Designing a minibinder against a LysR family transcriptional regulator

The target is a DNA-binding transcriptional regulator of the LysR family, from Pseudomonadota.

Target sequence: MSIRQLRTLVAIADGGSFNAAAQRLYITQSAVSMQMKALEVDMRAKLFDRASRPPVLNARGWRLVDEARQIIERYDALRLLASTSTAGLTGSLRLGVIPSVATHLLPQTLSRLRADHASLRIQVQSGLSPELAFKVESKALDVAIVTELERLDPAIVFEPISKEELKVVIHNDLARGSIADLLRAHPFIRFDPAMGVGRLIDATLRERRMPVNDFMEFDSIETMVRMVKLKLGVAIIPVGLFSFGSADELRSIPFNPPVHRRIGVVARRGMIDAPTVRAVTDAFEFFATASRTAAQVRSRKKQ

Starting binder sequence: GLTPEEKREIRREIAEDFRRDMKAAERQFKQNLRELAKAGVLTDNIRRVMLRSYERMLKRRQRYLLRALRAVRQ

Folding the sequences together gives this model.
Amino acid sequence: MSIRQLRTLVAIADGGSFNAAAQRLYITQSAVSMQMKALEVDMRAKLFDRASRPPVLNARGWRLVDEARQIIERYDALRLLASTSTAGLTGSLRLGVIPSVATHLLPQTLSRLRADHASLRIQVQSGLSPELAFKVESKALDVAIVTELERLDPAIVFEPISKEELKVVIHNDLARGSIADLLRAHPFIRFDPAMGVGRLIDATLRERRMPVNDFMEFDSIETMVRMVKLKLGVAIIPVGLFSFGSADELRSIPFNPPVHRRIGVVARRGMIDAPTVRAVTDAFEFFATASRTAAQVRSRKKQ
Amino acid sequence: GLTPEEKREIRREIAEDFRRDMKAAERQFKQNLRELAKAGVLTDNIRRVMLRSYERMLKRRQRYLLRALRAVRQ
């Protein structure tokens, strides 16, 4: 018997099937099945009605789930007791992140959280901002890092950790003009509208009645900047993630009034100040701020 | 208008930039996994999240490359 097997048993009970447990634990259904067979052998008892398709917990299985939860809790407490008294926060946290955060901030943040809170177990899932916010509302997640949404359930709180201004980026060789004129006169390199920043850009263009001449579509700011450097068109990107190899080929033009992308933390109102949520928020904010500050310092030194 | 020679040059540049960006993305992905493993936080869950995000990005960018090359040909 192992704690892993007990956690899998509980996941089956919570998700209602082997397949749901496999998805939640990010393992195969065959691995779930093997773990449950091993547990039944070790316990010398059947925990599932296998005549059923799919298999379901029998009465003994449900009673074992109740005890397994307590064993897992005491096991986690035992491991905490073995840690130093300065080990930090304990327990588990279900964290959602949008793909850009998963790529750019999550590795650094998880490493910092591990160093500061060795006994905190974090489970991560990736998704789109509306989906993650709903999972926080429905208690499937404890906290999520999302692009600011136009509308949130009143029980959900959004706390910003990064604010980046959207700007039109053009090659220096292009004639100067208003944003509206530039967007009309040149091919447009679009950020994928399925993504949060792309959605914001599209909403801004609609709201301000600025039609564009669609030419290309990407999901990488670096690729879009390279296309602008090749004089293939103009783009709209958040400043702060903009690669500044040199600013002598490109210039950026702010919207009037300015448009900002905000990324932040969503949590249920009663949880936003919980120590675990606060620790996650502070860690993400630290790395988001460090990245933005480096870009701003380079921009100011440009001349 | 672009001349046929200029269009060929731009298509070459687009393909090279794509290749460079994909190689850099692969290096960053591998580095991120190594850093998480070194920190003791690279669980099966986190590895799968990272891998799925990376694989989805690869597929999307290939589509955008092909679309961009077609657009310049015309």

No binder described here has been made or tested: the structures are computed models, and every effect on binding is a prediction.

1. Y64 sits in the binder's second helix, where it hydrogen-bonds to the target's D192 and lies against D192, E217, F218 and D219. What happens if this large aromatic residue becomes a small acid, Y64→D? The substitution is predicted to be helpful, and it joins the working design. D64 gives up D192 and E217 but hydrogen-bonds to S220 and to the backbone of D219 and S220, while touching F218, D219 and T223. Nearby, the binder's R61 now pairs with the target's E222 and R63 with D219, although some earlier salt bridges are lost. The likely gain is a compact polar group that suits this polar stretch, even with the like charge of D219 close by.

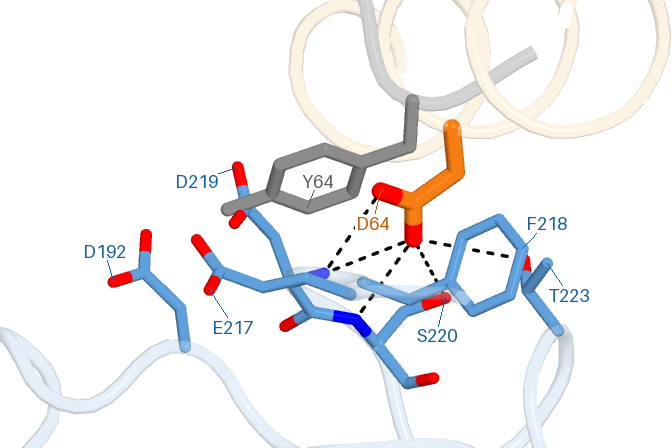
Close-up of Y64→D, with the old side chain in gray, the new one in orange and the target's D192, E217, F218, D219, S220 and T223 in blue. The close-ups each come from a single predicted structure, whose polar contacts are dashed; a bond that most other predictions lack is treated as absent in the text.

2. Further along the same helix, R67 forms a salt bridge with the target's D219, hydrogen-bonds to the backbone of E217 and rests against F218. Can a long but uncharged side chain do the same work, as in R67→M? By the score, this candidate is inferior to the working design, which keeps its arginine. M67 only grazes F218, and the binder's D64 also loses its contact with D219 and its hydrogen bond to S220. Methionine probably falls short because it replaces neither the polar contacts nor most of the contact with F218.

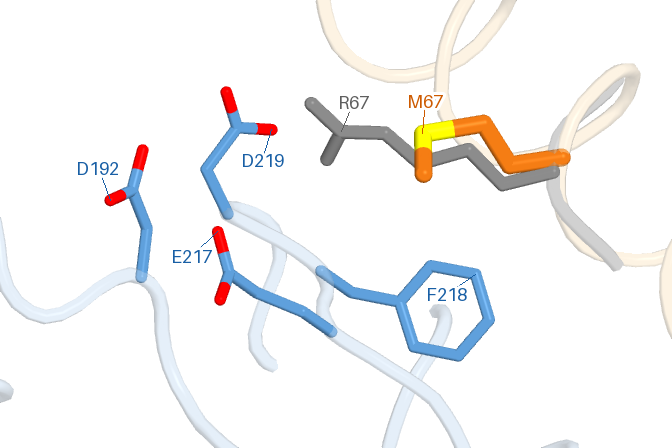
Close-up of R67→M, with the target's D192, E217, F218 and D219.

3. I46, also in the second helix, touches the target's L110. Leucine is just as greasy and the same size, so does the shape of the side chain matter in I46→L? It seems to: the substitution is predicted to be harmful, and isoleucine stays. Yet L46 reaches both L110 and V124, which looks like more contact, not less. The losses are elsewhere, where the binder's M50 leaves P107 and D64 gives up D219 and its hydrogen bond to S220. The contacts at position 46 itself do not explain the result.

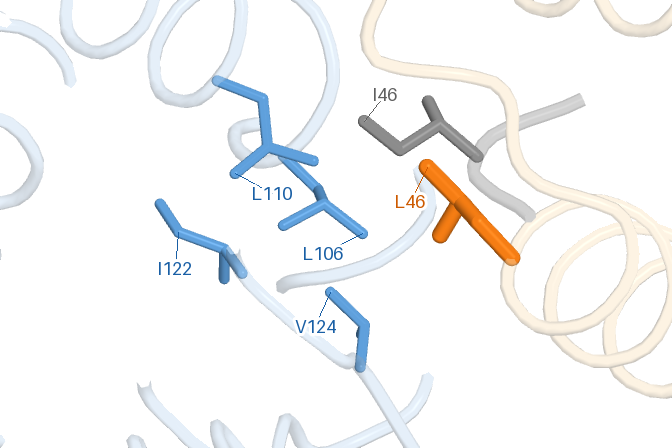
Close-up of I46→L, with the target's L106, L110, I122 and V124.

4. V41 lies in the loop between the binder's two helices, against the target's R114. Would a longer, charged residue find more to hold there, as in V41→R? It does find more, but the candidate is still inferior by the score and is set aside. R41 touches L110 and R114 and hydrogen-bonds to the backbone of L120. It also brings a positive charge close to the positive charge of R114, and that repulsion is the likeliest cost. The binder's D64 loses its contact with D219 as well.

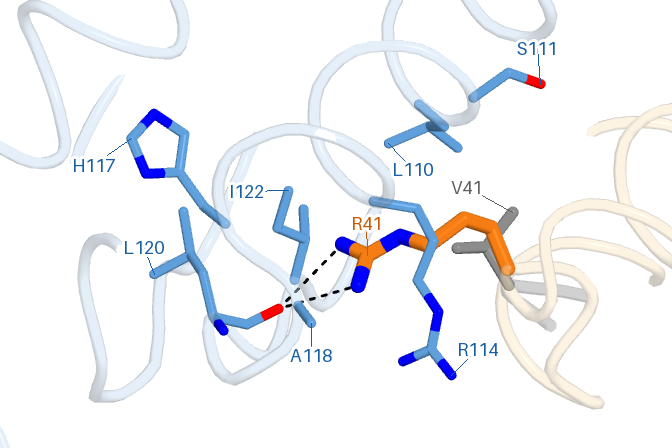
Close-up of V41→R, with the target's L110, S111, R114, H117, A118, L120 and I122.

5. Back at R67, with its salt bridge to D219, its hydrogen bond to the backbone of E217 and its contact with F218, what if the replacement is polar but short and neutral, R67→N? This too is predicted to be harmful, so the arginine remains. N67 makes only slight contact with E217 and F218, and the binder's D64 again loses D219 and its hydrogen bond to S220. Being polar does not appear to be enough here, perhaps because the smaller side chain leaves most of the arginine's contacts unfilled.

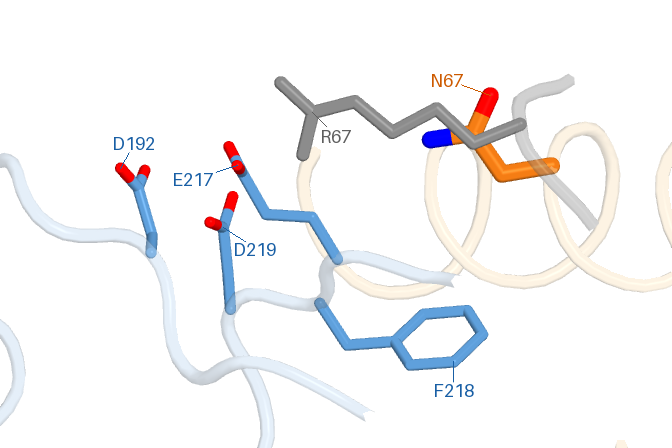
Close-up of R67→N, with the target's D192, E217, F218 and D219.

6. A68 is a small residue of the second helix that sits against the target's F218 and M227. How much can one added hydroxyl group change, as in A68→S? Enough to matter, by the score: the serine candidate is worse than the working design, and alanine stays. S68 keeps only light contact with F218, T223 and M227. A plausible reason is that a polar hydroxyl is a poor match for the nonpolar side chains of F218 and M227.

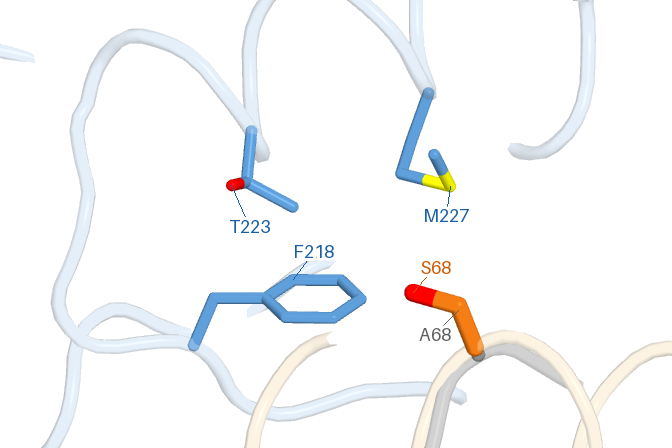
Close-up of A68→S, with the target's F218, T223 and M227.

7. The loop residue V41 touches only R114 of the target. If a positive charge is not the way to extend it, what about a broad aromatic side chain, V41→W? This substitution is predicted to be harmless, leaving the candidate about level with the working design, which keeps its valine. W41 spreads over L110, R114, L120 and I122 and hydrogen-bonds to the backbone of L110. Meanwhile the binder's A39 loses S111, and R61 exchanges its salt bridge with E222 for a hydrogen bond to T223. The new contacts may simply be offset by those losses.

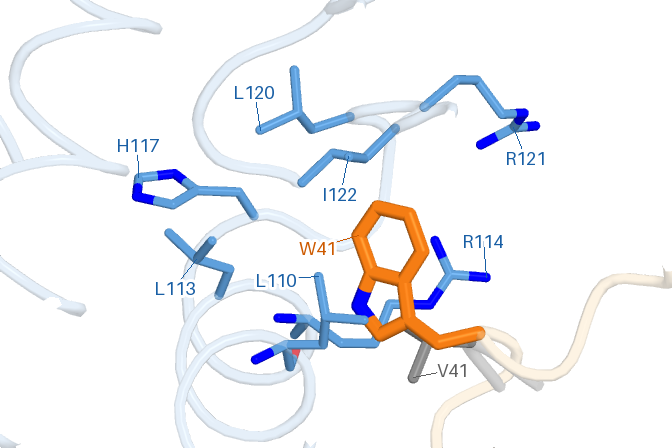
Close-up of V41→W, with the target's L110, L113, R114, H117, L120, R121 and I122.

8. Next to it in the loop, G40 comes only lightly into contact with the target's R114. An acid could in principle attract that arginine, so what does G40→E bring? Very little: the candidate scores about the same, and the glycine is retained. E40 touches R114 as faintly as the glycine did, and no salt bridge appears in the model. Opposite charges probably help only when they actually meet, and here they do not.

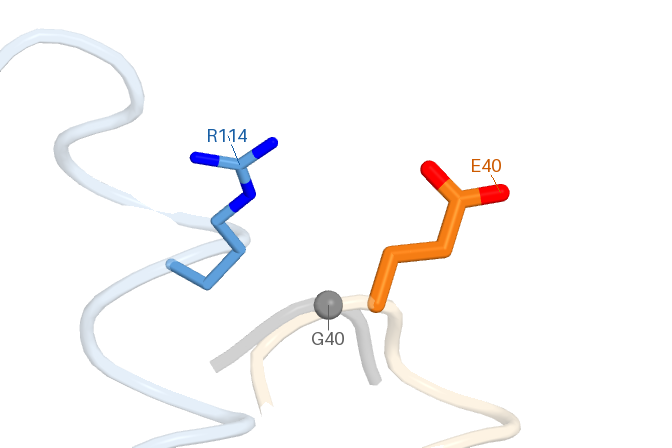
Close-up of G40→E, with the target's R114.

9. R67 still holds D219 through a salt bridge, E217 through a backbone hydrogen bond and F218 through direct contact. Since F218 is aromatic, could an aromatic partner serve better, as in R67→F? The answer is a large step down: the candidate is far inferior by the score, and R67 stays. The model no longer settles on a trustworthy placement for the binder, so there are no new contacts to read. Phenylalanine cannot make the arginine's polar contacts, but whether that causes the collapse remains a guess.

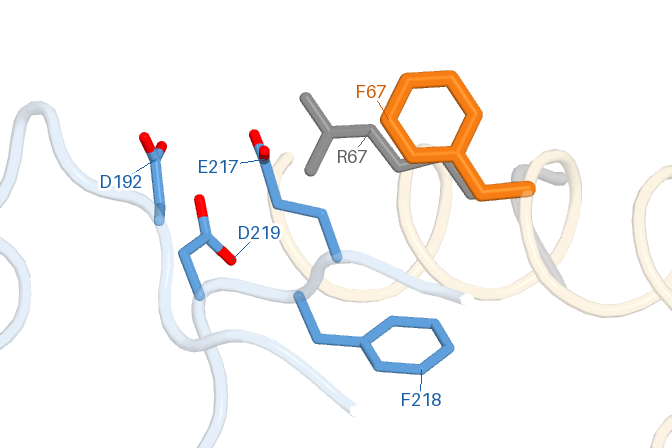
Close-up of R67→F, with the target's D192, E217, F218 and D219.

10. D21, in the binder's first helix, forms a salt bridge with the target's R226. What is lost if it becomes proline, D21→P? The substitution is predicted to be harmful, and the aspartate is kept. P21 has no lasting contact with the target, and elsewhere the binder's A39 loses S111, R61 its contact with E222, and D64 its hydrogen bond to S220. The lost salt bridge is one likely cause, but proline also tends to disturb helices, and this single substitution cannot separate the two.

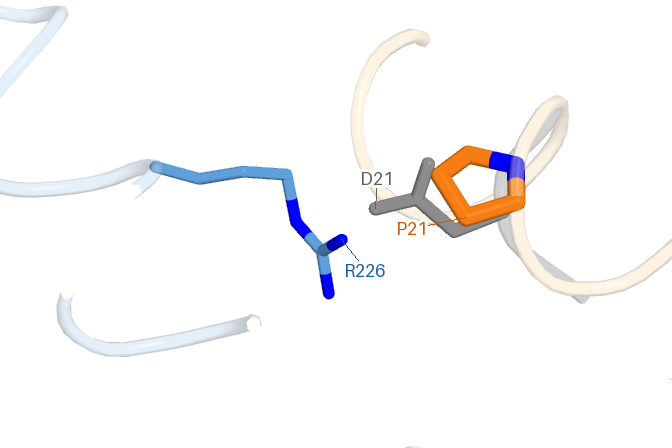
Close-up of D21→P, with the target's R226.

11. One helical turn earlier, D17 lies against the same R226. The target also offers nonpolar side chains nearby, so would isoleucine make better use of them, D17→I? It does reach them, yet the candidate is worse by the score and D17 stays. I17 touches R226, M227 and L230, and the binder's F18 gains F218 and T223. Against that, R61 loses its salt bridge with E222 and R63 its own with D219, while R67 gains one with E217. Removing a negative charge beside the positive R226 probably also counts against the change.

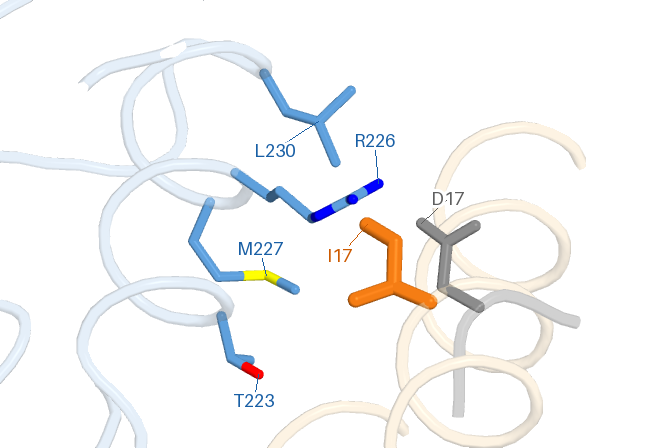
Close-up of D17→I, with the target's T223, R226, M227 and L230.

12. I46 touches L110 of the target, and leucine did not improve on it. What of valine, which is smaller but branches close to the backbone as isoleucine does, I46→V? This one is predicted to be harmless, with no real difference from the working design, which retains its isoleucine. V46 keeps the contact with L110, and the binder's V41 now reaches L110 too. A somewhat smaller nonpolar side chain seems to be enough at this position.

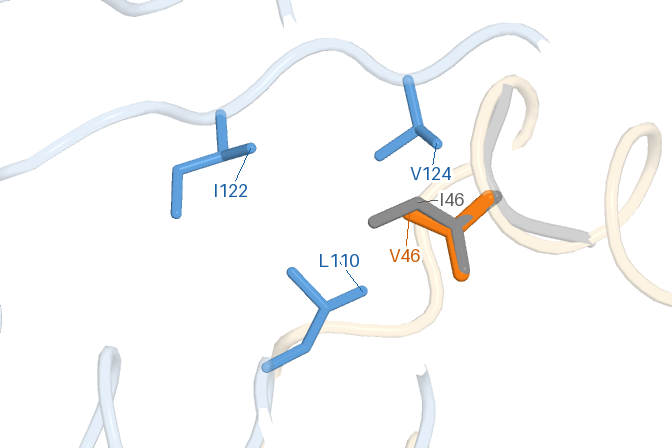
Close-up of I46→V, with the target's L110, I122 and V124.

13. N45 begins the face of the second helix that meets a target strand: it touches Q123 and V124 and hydrogen-bonds to the backbone of V124. With a valine so near, might a nonpolar residue fit better, as in N45→I? The prediction is strongly against it. The candidate is far inferior by the score, and the asparagine stays. No dependable placement of the binder emerges, so its contacts cannot be described. The probable reason is that isoleucine's side chain cannot form a hydrogen bond to the strand's backbone.

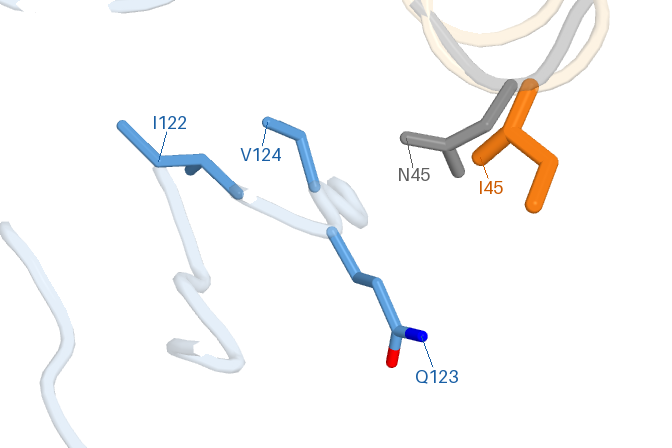
Close-up of N45→I, with the target's I122, Q123 and V124.

14. S53, midway along the second helix, makes only passing contact with A102, T103 and S126 of the target. Would a nonpolar side chain find more to hold, as in S53→V? It is predicted to be very helpful, making the candidate far superior by the score, and V53 enters the working design. The valine now sits firmly against P99 and A102. Both are nonpolar, so a greasy side chain in place of a hydroxyl is the likely source of the gain.

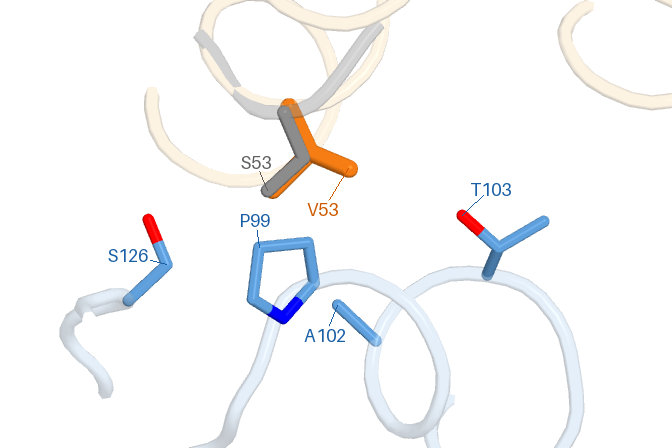
Close-up of S53→V, with the target's P99, A102, T103 and S126.

15. In the updated working design, N45 still hydrogen-bonds to the backbone of V124. Is a smaller nonpolar residue than isoleucine tolerated there, as in N45→V? The candidate is inferior by the score, though not by the wide margin seen with isoleucine, and N45 remains. V45 merely brushes V124, while the binder's E35 picks up a contact with P107. Losing the side chain's hydrogen bond again looks like the simplest explanation.

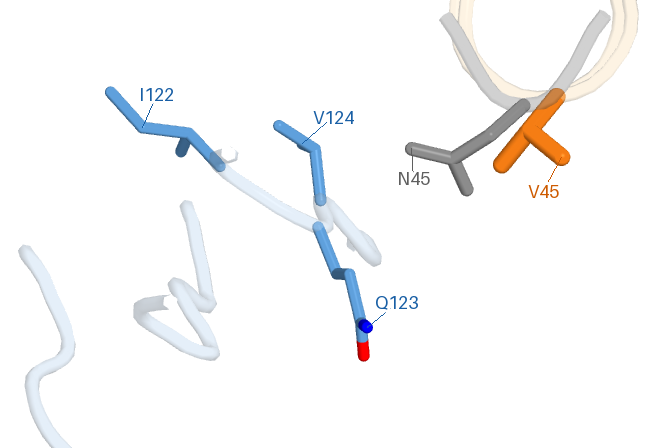
Close-up of N45→V, with the target's I122, Q123 and V124.

16. E35 lies near the end of the first helix and has only a faint contact with the target's P107. Does a charge belong beside a proline, or would E35→I suit it better? The isoleucine is predicted to be helpful, and the substitution is carried forward. I35 rests fully against P107, a nonpolar match that probably accounts for the improvement. The binder's R20 also ends up near the like-charged R226, which would not be expected to help.

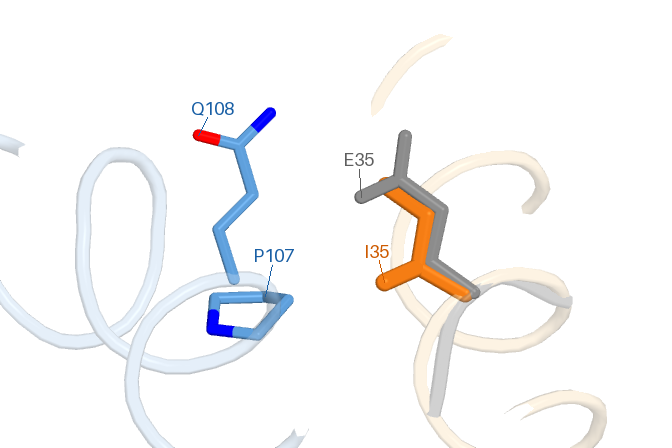
Close-up of E35→I, with the old binder laid onto the new pose and the target's P107 and Q108.

17. In the working design as it now stands, R67 touches F218 and forms a salt bridge with D219. Can a short side chain with both a methyl and a hydroxyl group stand in for it, R67→T? It is predicted to be harmless: the candidate matches the working design without beating it, so the arginine stays. T67 loses the salt bridge but keeps its contact with F218, which methionine and asparagine largely lost. That may be why it is tolerated, although the two substitutions made since then could also play a part.

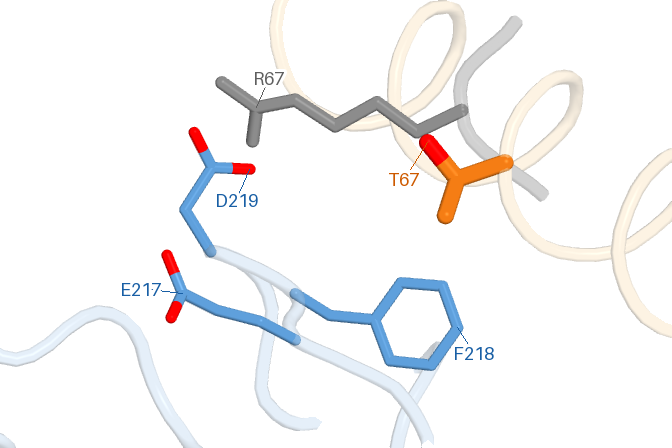
Close-up of R67→T, with the target's E217, F218 and D219.

The best design overall is therefore the starting binder with Y64→D, S53→V and E35→I, and it is predicted to be far better than the start.

Final binder sequence: GLTPEEKREIRREIAEDFRRDMKAAERQFKQNLRILAKAGVLTDNIRRVMLRVYERMLKRRQRDLLRALRAVRQ

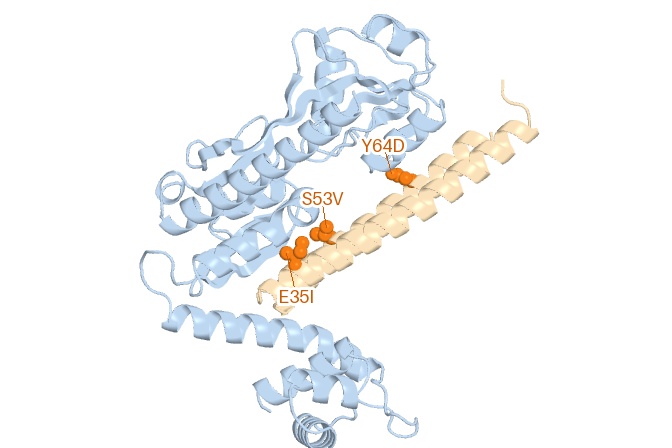
The whole final complex, with the target in pale blue, the binder in pale orange and the side chains that differ from the start as orange spheres.

What does this target want from a binder? Along its nonpolar patches, the predictions favor greasy side chains of modest size: valine at 53 against P99 and A102, isoleucine at 35 against P107, and isoleucine or valine at 46 against L110. Leucine at 46 is disfavored for reasons the contacts do not show. At 68, alanine is preferred to serine beside F218 and M227.

Where the target exposes backbone or charge, the predictions favor polar partners. Position 45 wants asparagine, which bonds to the backbone of V124; both nonpolar replacements fared worse. Position 64 does better with aspartate than tyrosine around D219 and S220. Acids at 17 and 21 suit R226, though the proline result at 21 may partly reflect a disturbed helix. At 67, arginine is a sound choice and threonine an apparent equal in the later design, while methionine, asparagine and especially phenylalanine are best avoided.

The loop is more forgiving. Valine and tryptophan score alike at 41, but arginine facing R114 does not pay, and an acid at 40 adds nothing. A recurring lesson is that more contact is not always better: leucine at 46, arginine at 41 and isoleucine at 17 all gained contacts at their own positions and still scored worse.